Designing a minibinder against a DUF5655 domain-containing protein

Target, a DUF5655 domain-containing protein from Bacteroidota (possibly a single domain of it): MCTTKDIGELFLGKSDEMVLTFDRIMTEVMLWQPNDLGASIHSVVFTNRKAWLIIKPMKKELDVKFYYSEEIDSPLIKKRTTYPNKFAHHLRVSSELEITAELINLLRMGYDYAMDS

Starting minibinder, 75 residues: SMTPPQQVLIGNNTLLLERAQKEPDLAKKKENARKVMTNMEIILEVIEANGDPDSVAAFRKEYDKIYGELYALIQ

Predicted complex (target, then binder):
Amino acid sequence: MCTTKDIGELFLGKSDEMVLTFDRIMTEVMLWQPNDLGASIHSVVFTNRKAWLIIKPMKKELDVKFYYSEEIDSPLIKKRTTYPNKFAHHLRVSSELEITAELINLLRMGYDYAMDS
Amino acid sequence: SMTPPQQVLIGNNTLLLERAQKEPDLAKKKENARKVMTNMEIILEVIEANGDPDSVAAFRKEYDKIYGELYALIQ
């Protein structure tokens, strides 16, 4: 529908590697159901019970944001934002090689948190 | 009919294909073509695992044509 066109537009002007990196993340996480694919003005938004994963194509890398109930101690997490009852965690990736099982497991934590909270 | 994730994969592959076709440097064009071929193999697996028969058949027809052209190009 219109959502898929909007997602494609986010990657105009972005490198082939960024496109392939996003596709790899999407393919992995969309195996988890329920999970709806959408877009905002600047980001791809994945929704199960609520928005749980937000991916923003930046100039040279993807900003990959998910939420969790506590701080996660991982070198993969580059930025954290504190809210009253949760934390936003950001990963930054620019290559398919960075889409490891460890990274996917972190995303699964965000998926489960959104389903349970 | 294609699911939204399948549509996104196909649309993004079209973008990559167009970039490869427009690339004036032959060595880079071949490198880009190899990436598109690998991506098309992945997309085919995704569609075959989860697609309805009409969607699979339609994609497969276009896949065989384009993949063959890219295969010839990289020789």
């Amino acid at each position: 529908m219109c959502t898929t066109k909007d997602i494609g537009e986010l990657f105009l002007g972005k490198s082939d590697e960024m496109v392939l990196t996003f596709d790899r993340i999407m393919t992995e996480v969309m195996l988890w159901q329920p999970n709806d694919l959408g877009a905002s003005i600047h980001s791809v938004v994945f929704t199960n019970r609520k928005a749980w994963l937000i991916i923003k194509p930046m100039k040279k890398e993807l900003d990959v944001k998910f939420y969790y109930s506590e701080e996660i101690d991982s070198p993969l997490i580059k930025k954290r934002t504190t809210y009253p009852n949760k934390f936003a965690h950001h990963l930054r990736v620019s290559s398919e090689l960075e889409i490891t099982a460890e990274l996917i497991n972190l995303l699964r934590m965000g998926y489960d948190y959104a389903m349970d909270s | 009919s294609m699911t939204p994730p399948q549509q996104v994969l196909i649309g993004n592959n079209t973008l990559l294909l167009e970039r490869a076709q427009k690339e004036p440097d032959l060595a880079k064009k071949k490198e880009n073509a190899r990436k598109v071929m690998t991506n098309m193999e992945i997309i085919l697996e995704v569609i075959e695992a989860n697609g309805d028969p009409d969607s699979v058949a339609a994609f497969r027809k276009e896949y065989d044509k384009i993949y063959g052209e890219l295969y010839a190009l990289i020789q």

The site is mostly helical, mixing nonpolar target residues such as I7, V19, L20, M26 and M30 with the acidic D16 and D23. The starting binder meets it mainly through helix 1, with some help from helix 2. All structures and binding effects here come from computation, not measurement. Each round makes replacements in the current lead, which is initially the starting design.

Round 1. Problem: In binder helix 1, P4 grazes target T4 and L37, while V8 rests against target T4, I7 and M26. Is the P4S, V8F variant predicted to be affinity-enhancing, affinity-reducing or neutral? Solution: Strongly affinity-reducing, so neither replacement is kept. The variant has no reliable bound pose, leaving no contacts to show whether serine, phenylalanine or their combination is responsible.

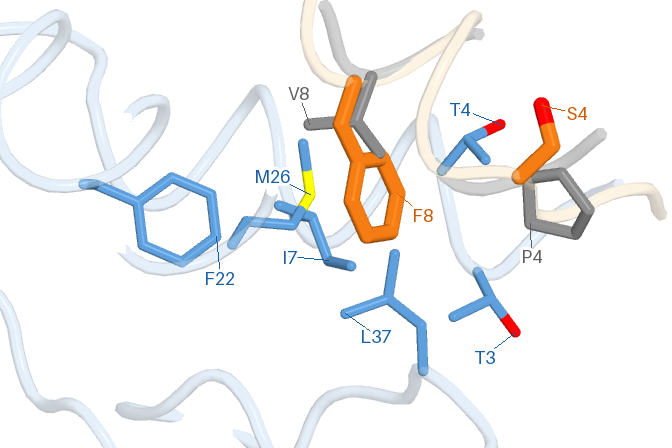
P4S and V8F overlaid on the earlier pose near target T4, I7, M26 and L37, with old side chains gray, new ones orange and target residues blue. The close-ups each come from a single predicted structure, whose polar contacts are dashed; some don't hold up in repeat predictions, and the text doesn't count them.

Round 2. Problem: On binder helix 1, N12 touches target V19 and hydrogen-bonds to D23. Binder R19 forms a salt bridge with target D16 and a hydrogen bond to the K14 backbone. Do N12Q and R19H affect predicted binding? Solution: They seem to: it weakens sharply, and the current lead stays. The binder cannot be placed with confidence. Histidine, shorter than arginine and mostly uncharged, may fail to replace the salt bridge, though N12Q could also contribute.

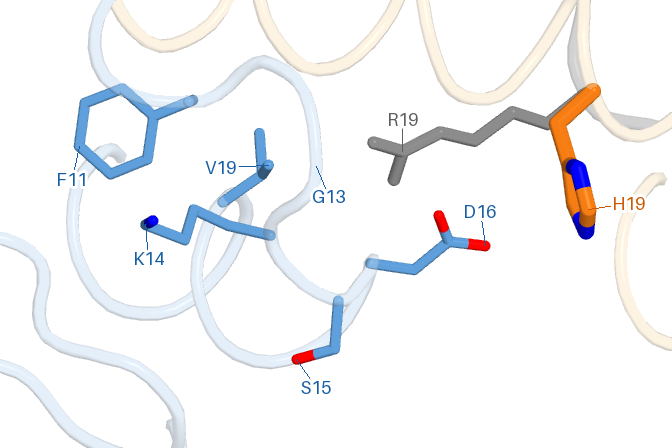
R19H overlaid on the earlier pose, beside target K14 and D16.

Round 3. Problem: Binder Q7 touches and hydrogen-bonds to target T4, and binder L15, also in helix 1, meets target L12. In what direction, if any, would Q7M with L15V move predicted binding? Solution: No direction; it stays about level, and the pair is dropped. Methionine still touches target T4 without the hydrogen bond, while valine finds no lasting partner. The lost interactions probably contribute little in this pose.

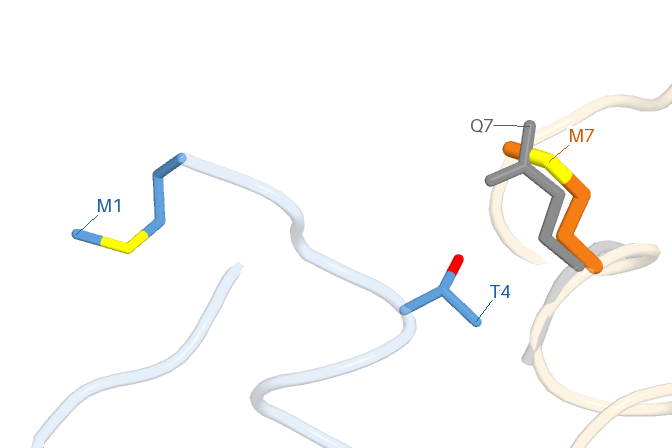
Q7M beside target M1 and T4.

Round 4. Problem: Binder P5, early in helix 1, lies against target M26, M30 and L37, and binder V8 against target T4, I7 and M26. How would you classify the modelled effect of P5L with V8L? Solution: Affinity-reducing by a wide margin, so the current lead stands. No dependable pose emerges to explain why. Keeping both side chains nonpolar is evidently not enough to preserve the fit.

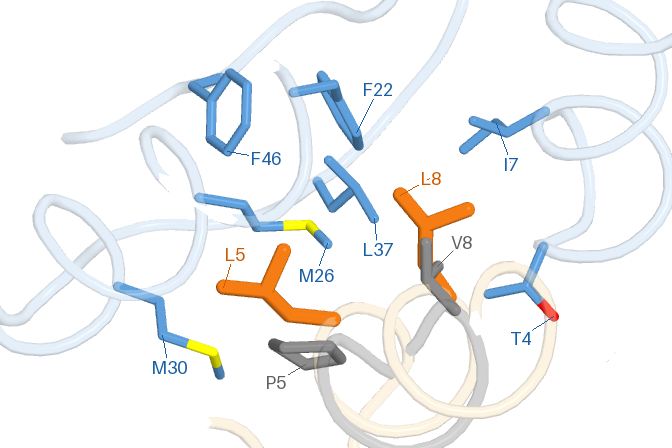
P5L and V8L among target I7, M26, M30 and L37.

Round 5. Problem: Binder Q7 hydrogen-bonds to target T4, and binder R19 holds target D16 and the K14 backbone. Do Q7A and R19Q alter computed binding? Solution: Apparently so: it falls steeply, and both are discarded. The pose is again uncertain. Because round 3 tolerates losing the Q7 hydrogen bond, the likelier cause is trading arginine's charge and reach for a neutral amide.

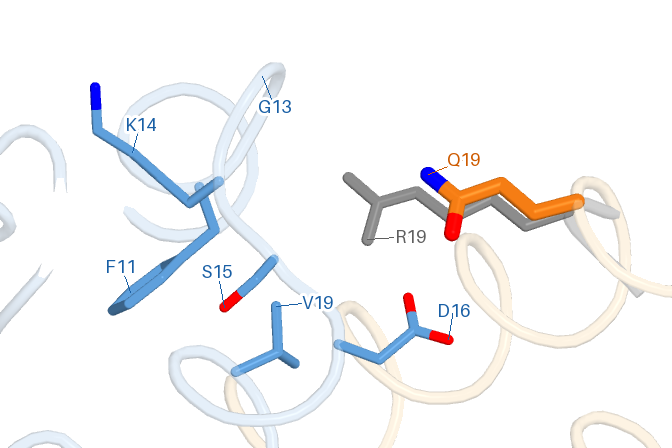
R19Q overlaid on the earlier pose, near target F11, K14 and D16.

Round 6. Problem: Binder V8 contacts target T4, I7 and M26, while N13, on the same helix, has no consistent partner. Which way, if any, would V8F with N13Y move predicted binding? Solution: Upward, and this variant becomes the current lead. F8 lies against target I7, G8, F22 and M26, and Y13 brushes target L20 and D23. Binder N39 gains hydrogen bonds to target E96 and the L20 backbone, while binder Q7 and L15 lose contacts. The phenyl ring plausibly fills the nonpolar patch better, but V8F also appears in round 1, so it cannot take sole credit.

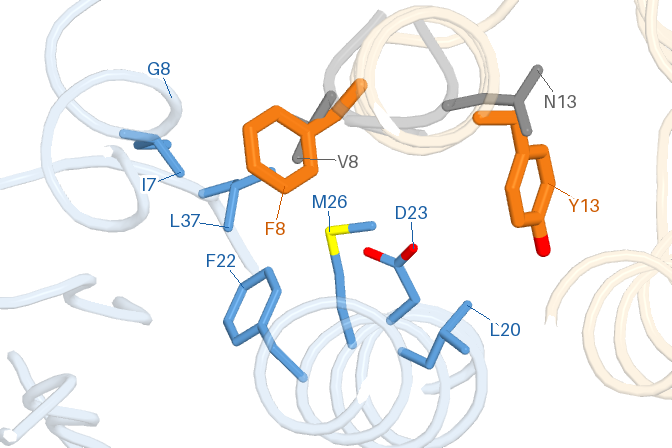
V8F and N13Y with target I7, L20, F22, D23 and M26.

Round 7. Problem: In binder helix 1, L9 sits against target D23 and M26, and G11 makes no stable contact. Is L9F with G11D expected to enhance affinity, reduce it or be neutral? Solution: To reduce it greatly, so neither stays. F9 adds target M30 and D11 hydrogen-bonds to target T4, but binder N39 and I43 lose interactions with target L20, E96 and R24. Local gains on helix 1 may come at the cost of seating helix 2.

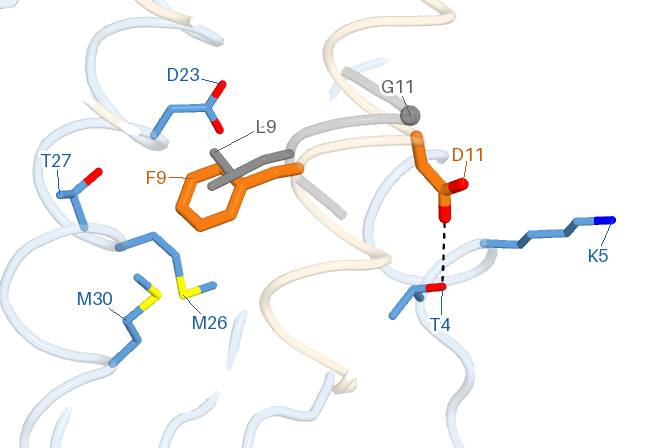
L9F and G11D with target T4, D23, M26 and M30.

Round 8. Problem: Binder P5 touches target M26 and M30, whereas G51, in a binder loop, has no regular partner. Do P5Q and G51S affect modelled binding? Solution: They don't appear to, and the current lead is unchanged. Glutamine meets the same two methionines and serine stays unengaged, although binder I43 loses touch with target D23. Proline itself seems dispensable at position 5.

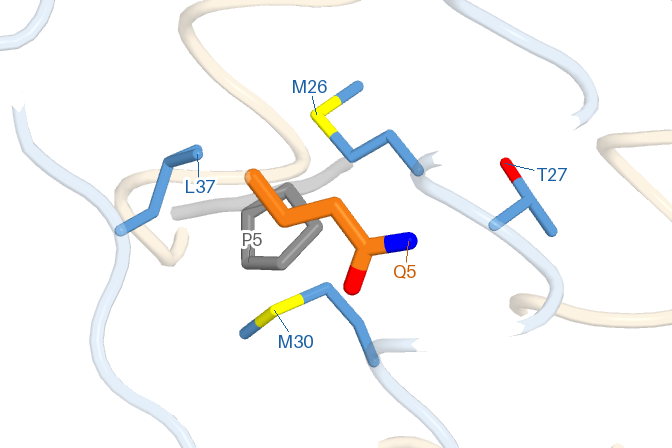
P5Q beside target M26, M30 and L37.

Round 9. Problem: Binder L9 contacts target D23 and M26, and V46, on helix 2, contacts target T27 and L31. In what direction, if any, would L9F with V46L move computed binding? Solution: Far downward, and the pair is set aside. There is no trustworthy pose to inspect. A second setback involving L9F suggests that a ring suits position 9 poorly, although neither round tests it alone.

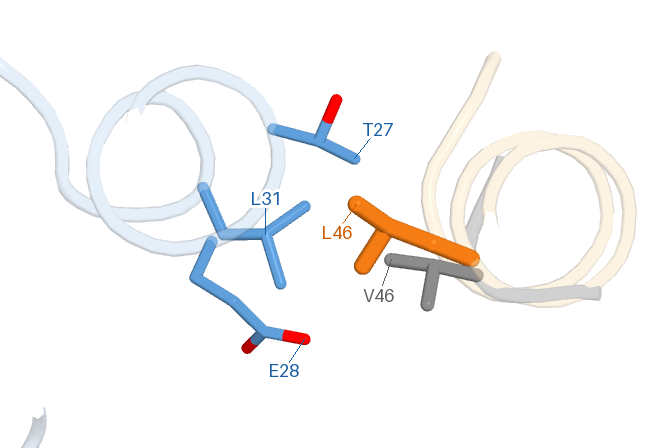
V46L overlaid on the earlier pose, near target T27, E28 and L31.

Round 10. Problem: Binder N12 touches target V19 and D23, hydrogen-bonding to the latter, and I42, on helix 2, leans on target R24. How would you classify the predicted effect of N12L with I42K? Solution: Affinity-enhancing, and both replacements join the current lead. The pose shifts, bringing binder L12 onto target I7 and F22, and K42 onto target T27. Binder F8 exchanges target M26 for A39, L9 exchanges target D23 for L37, and L15 reaches target V19. Leucine probably lets helix 1 settle on more hydrophobic ground, though lysine's share is unresolved.

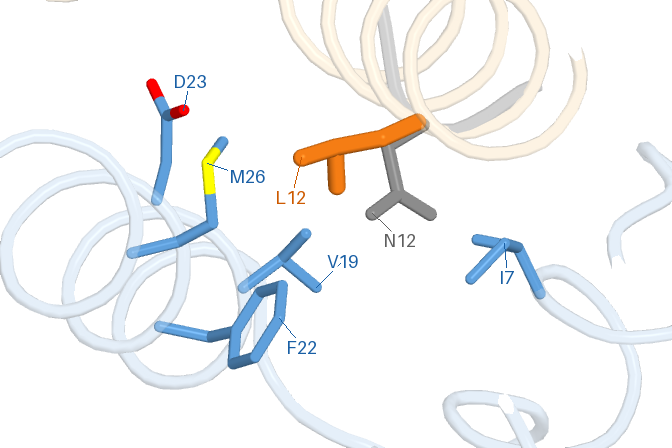
N12L with the old binder overlaid on the new pose, near target I7, V19, F22 and D23.

Round 11. Problem: On binder helix 2, I43 now covers target M26, T27 and M30, and V46 meets target L31 and Q33. Do I43H and V46A affect expected binding? Solution: They seem to: it weakens greatly, so both are dropped. Histidine keeps the same neighbors, alanine only skims target L31, and binder F8, L9 and N50 lose target A39, L37 and Q33, respectively. A polar ring beside methionines and a smaller side chain at 46 could each loosen hydrophobic packing.

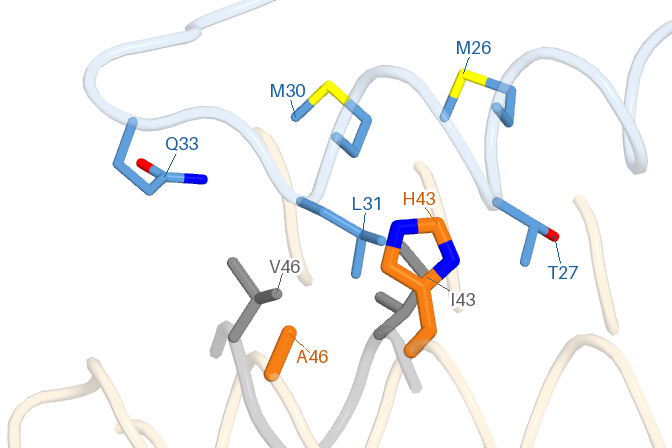
I43H and V46A with target M26, T27, M30 and L31.

Round 12. Problem: Binder I43 again starts on target M26, T27 and M30, with V46 on target L31 and Q33. Which way, if any, would I43G with V46M move predicted binding? Solution: Steeply downward, and the current lead remains. Glycine makes no lasting contact, while M46 touches target M30 and Q33. Binder F8 and L9 again lose target A39 and L37. This repeated pattern suggests that positions 43 and 46 also help hold helix 1 in place.

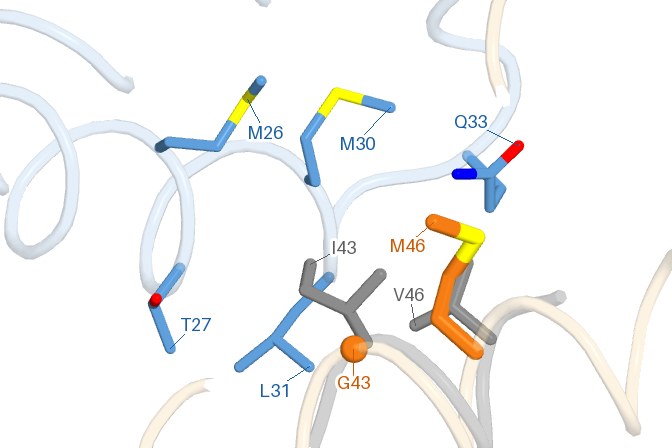
I43G and V46M with target M26, M30, L31 and Q33.

Round 13. Problem: On binder helix 2, N32 touches target L20, and A49 has no steady partner. Is N32Q with A49K modelled as affinity-enhancing, affinity-reducing or neutral? Solution: Roughly neutral, and the pair is not carried forward. Glutamine retains target L20 and lysine engages nothing consistently, so the interface probably experiences little change.

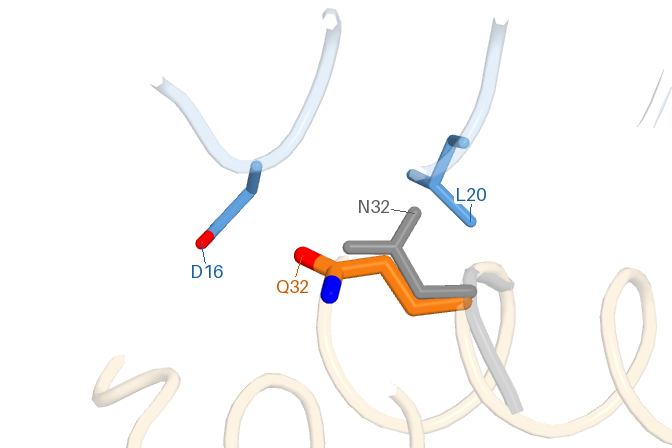
N32Q beside target D16 and L20.

Round 14. Problem: Binder P5 now just brushes target L37, while binder L12 rests on target I7 and F22. Do P5E and L12N change predicted binding? Solution: It seems so: binding weakens markedly, and neither is adopted. E5 meets target M26 and M30, and N12 regains its hydrogen bond to target D23. The pose shifts, undoing the round 10 gains of binder F8, L9 and L15. This supports leucine as the cause of the earlier shift, though glutamate's charge beside methionines may also hurt.

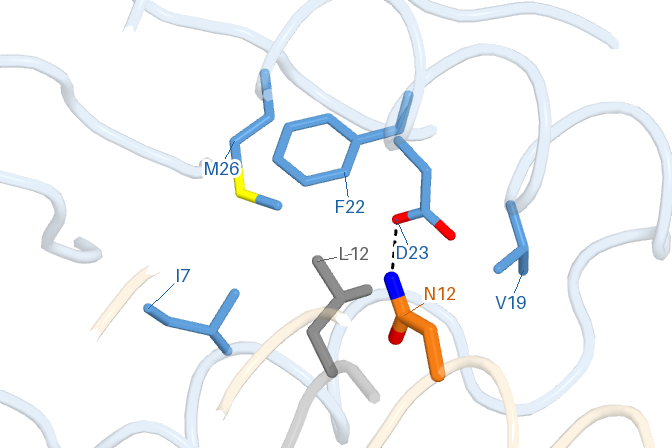
L12N among target I7, V19, F22 and D23.

Round 15. Problem: Binder L12 contacts target I7 and F22, and L16, a turn along helix 1, contacts target V19, L20 and D23. In what direction, if any, would L12R with L16W move modelled binding? Solution: Sharply downward, so both leucines stay. R12 forms a salt bridge with target D23, and W16 hydrogen-bonds to that residue and adds target D16. However, position 12 leaves its nonpolar partners, and binder L15, R19 and N32 lose contacts. The new polar bonds apparently cannot repay the lost packing.

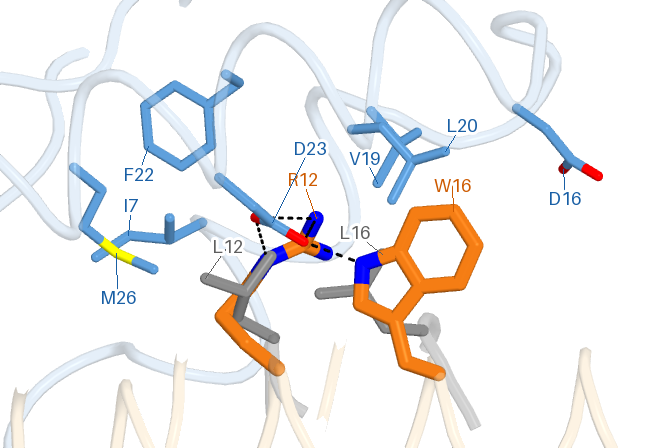
L12R and L16W with target D16, V19, L20, F22 and D23.

Round 16. Problem: Binder R19 pairs with target D16 and hydrogen-bonds to the F11 and K14 backbones, while binder V46 touches target L31 and Q33. How would you classify the computed effect of R19W with V46L? Solution: Affinity-reducing, and the current lead holds. W19 lies against target D16 and L20 without arginine's polar bonds, and L46 meets target M30 and L31. Binder K22 takes up a salt bridge with target D16, which may be why the loss is milder than in other rounds replacing R19.

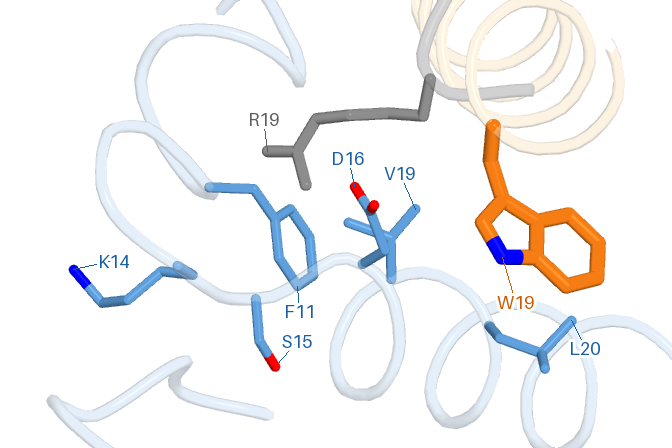
R19W near target F11, K14, D16 and L20.

Round 17. Problem: Binder G11 lightly touches target T4 and I7, and binder N32 contacts target L20. Do G11R and N32E affect predicted binding? Solution: They don't appear to, and neither is kept. Arginine merely grazes target I7. Glutamate retains target L20 but brings negative charge near target D16, a repulsion that seems small or offset elsewhere.

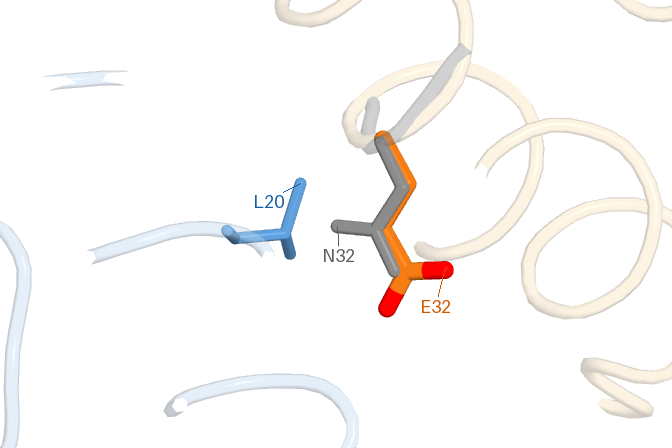
N32E beside target L20.

The best design overall comes from round 10 and carries V8F, N12L, N13Y and I42K. It is predicted to bind far better than the start, through a confidently modelled interface.

Final sequence: SMTPPQQFLIGLYTLLLERAQKEPDLAKKKENARKVMTNMEKILEVIEANGDPDSVAAFRKEYDKIYGELYALIQ

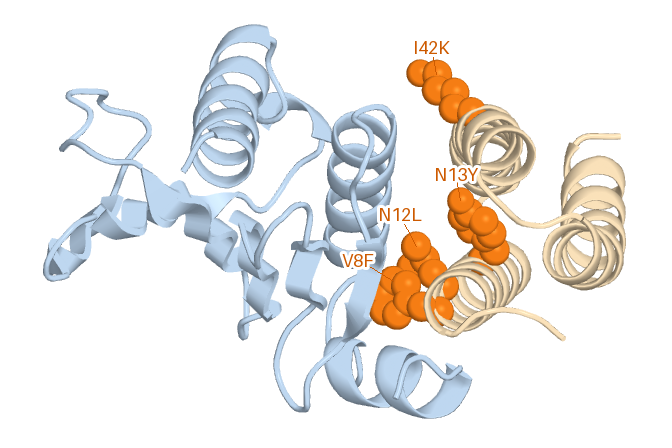
The final complex, with the target pale blue, the binder pale orange and side chains that differ from the start as orange spheres.

The predictions favor a hydrophobic face on binder helix 1. An aromatic F8 sits among target C2, I7, F22, L37, A39 and V44, while leucines at 9, 12, 15 and 16 cover the neighboring surface, including target F22, M26, V19 and L20. Position 19 is best served by arginine, which reaches both target D16 and the nearby backbone.

On helix 2, they favor branched nonpolar I43 and V46 against target M26, M30 and L31. Binder K35 adds a salt bridge to target E96, and binder N39 a hydrogen bond to target D23, though neither is varied. Binder Y13 and K42 accompany the gains, with their separate value unknown, and positions 32, 49 and 51 tolerate the replacements tried.

Since every replacement comes paired, the cautions are inferences. The predictions favor avoiding phenylalanine at binder position 9, keeping R19, and leaving the packing at 43 and 46 intact. At position 12, they prefer nonpolar contact with target I7 and F22 to a hydrogen bond or salt bridge with target D23.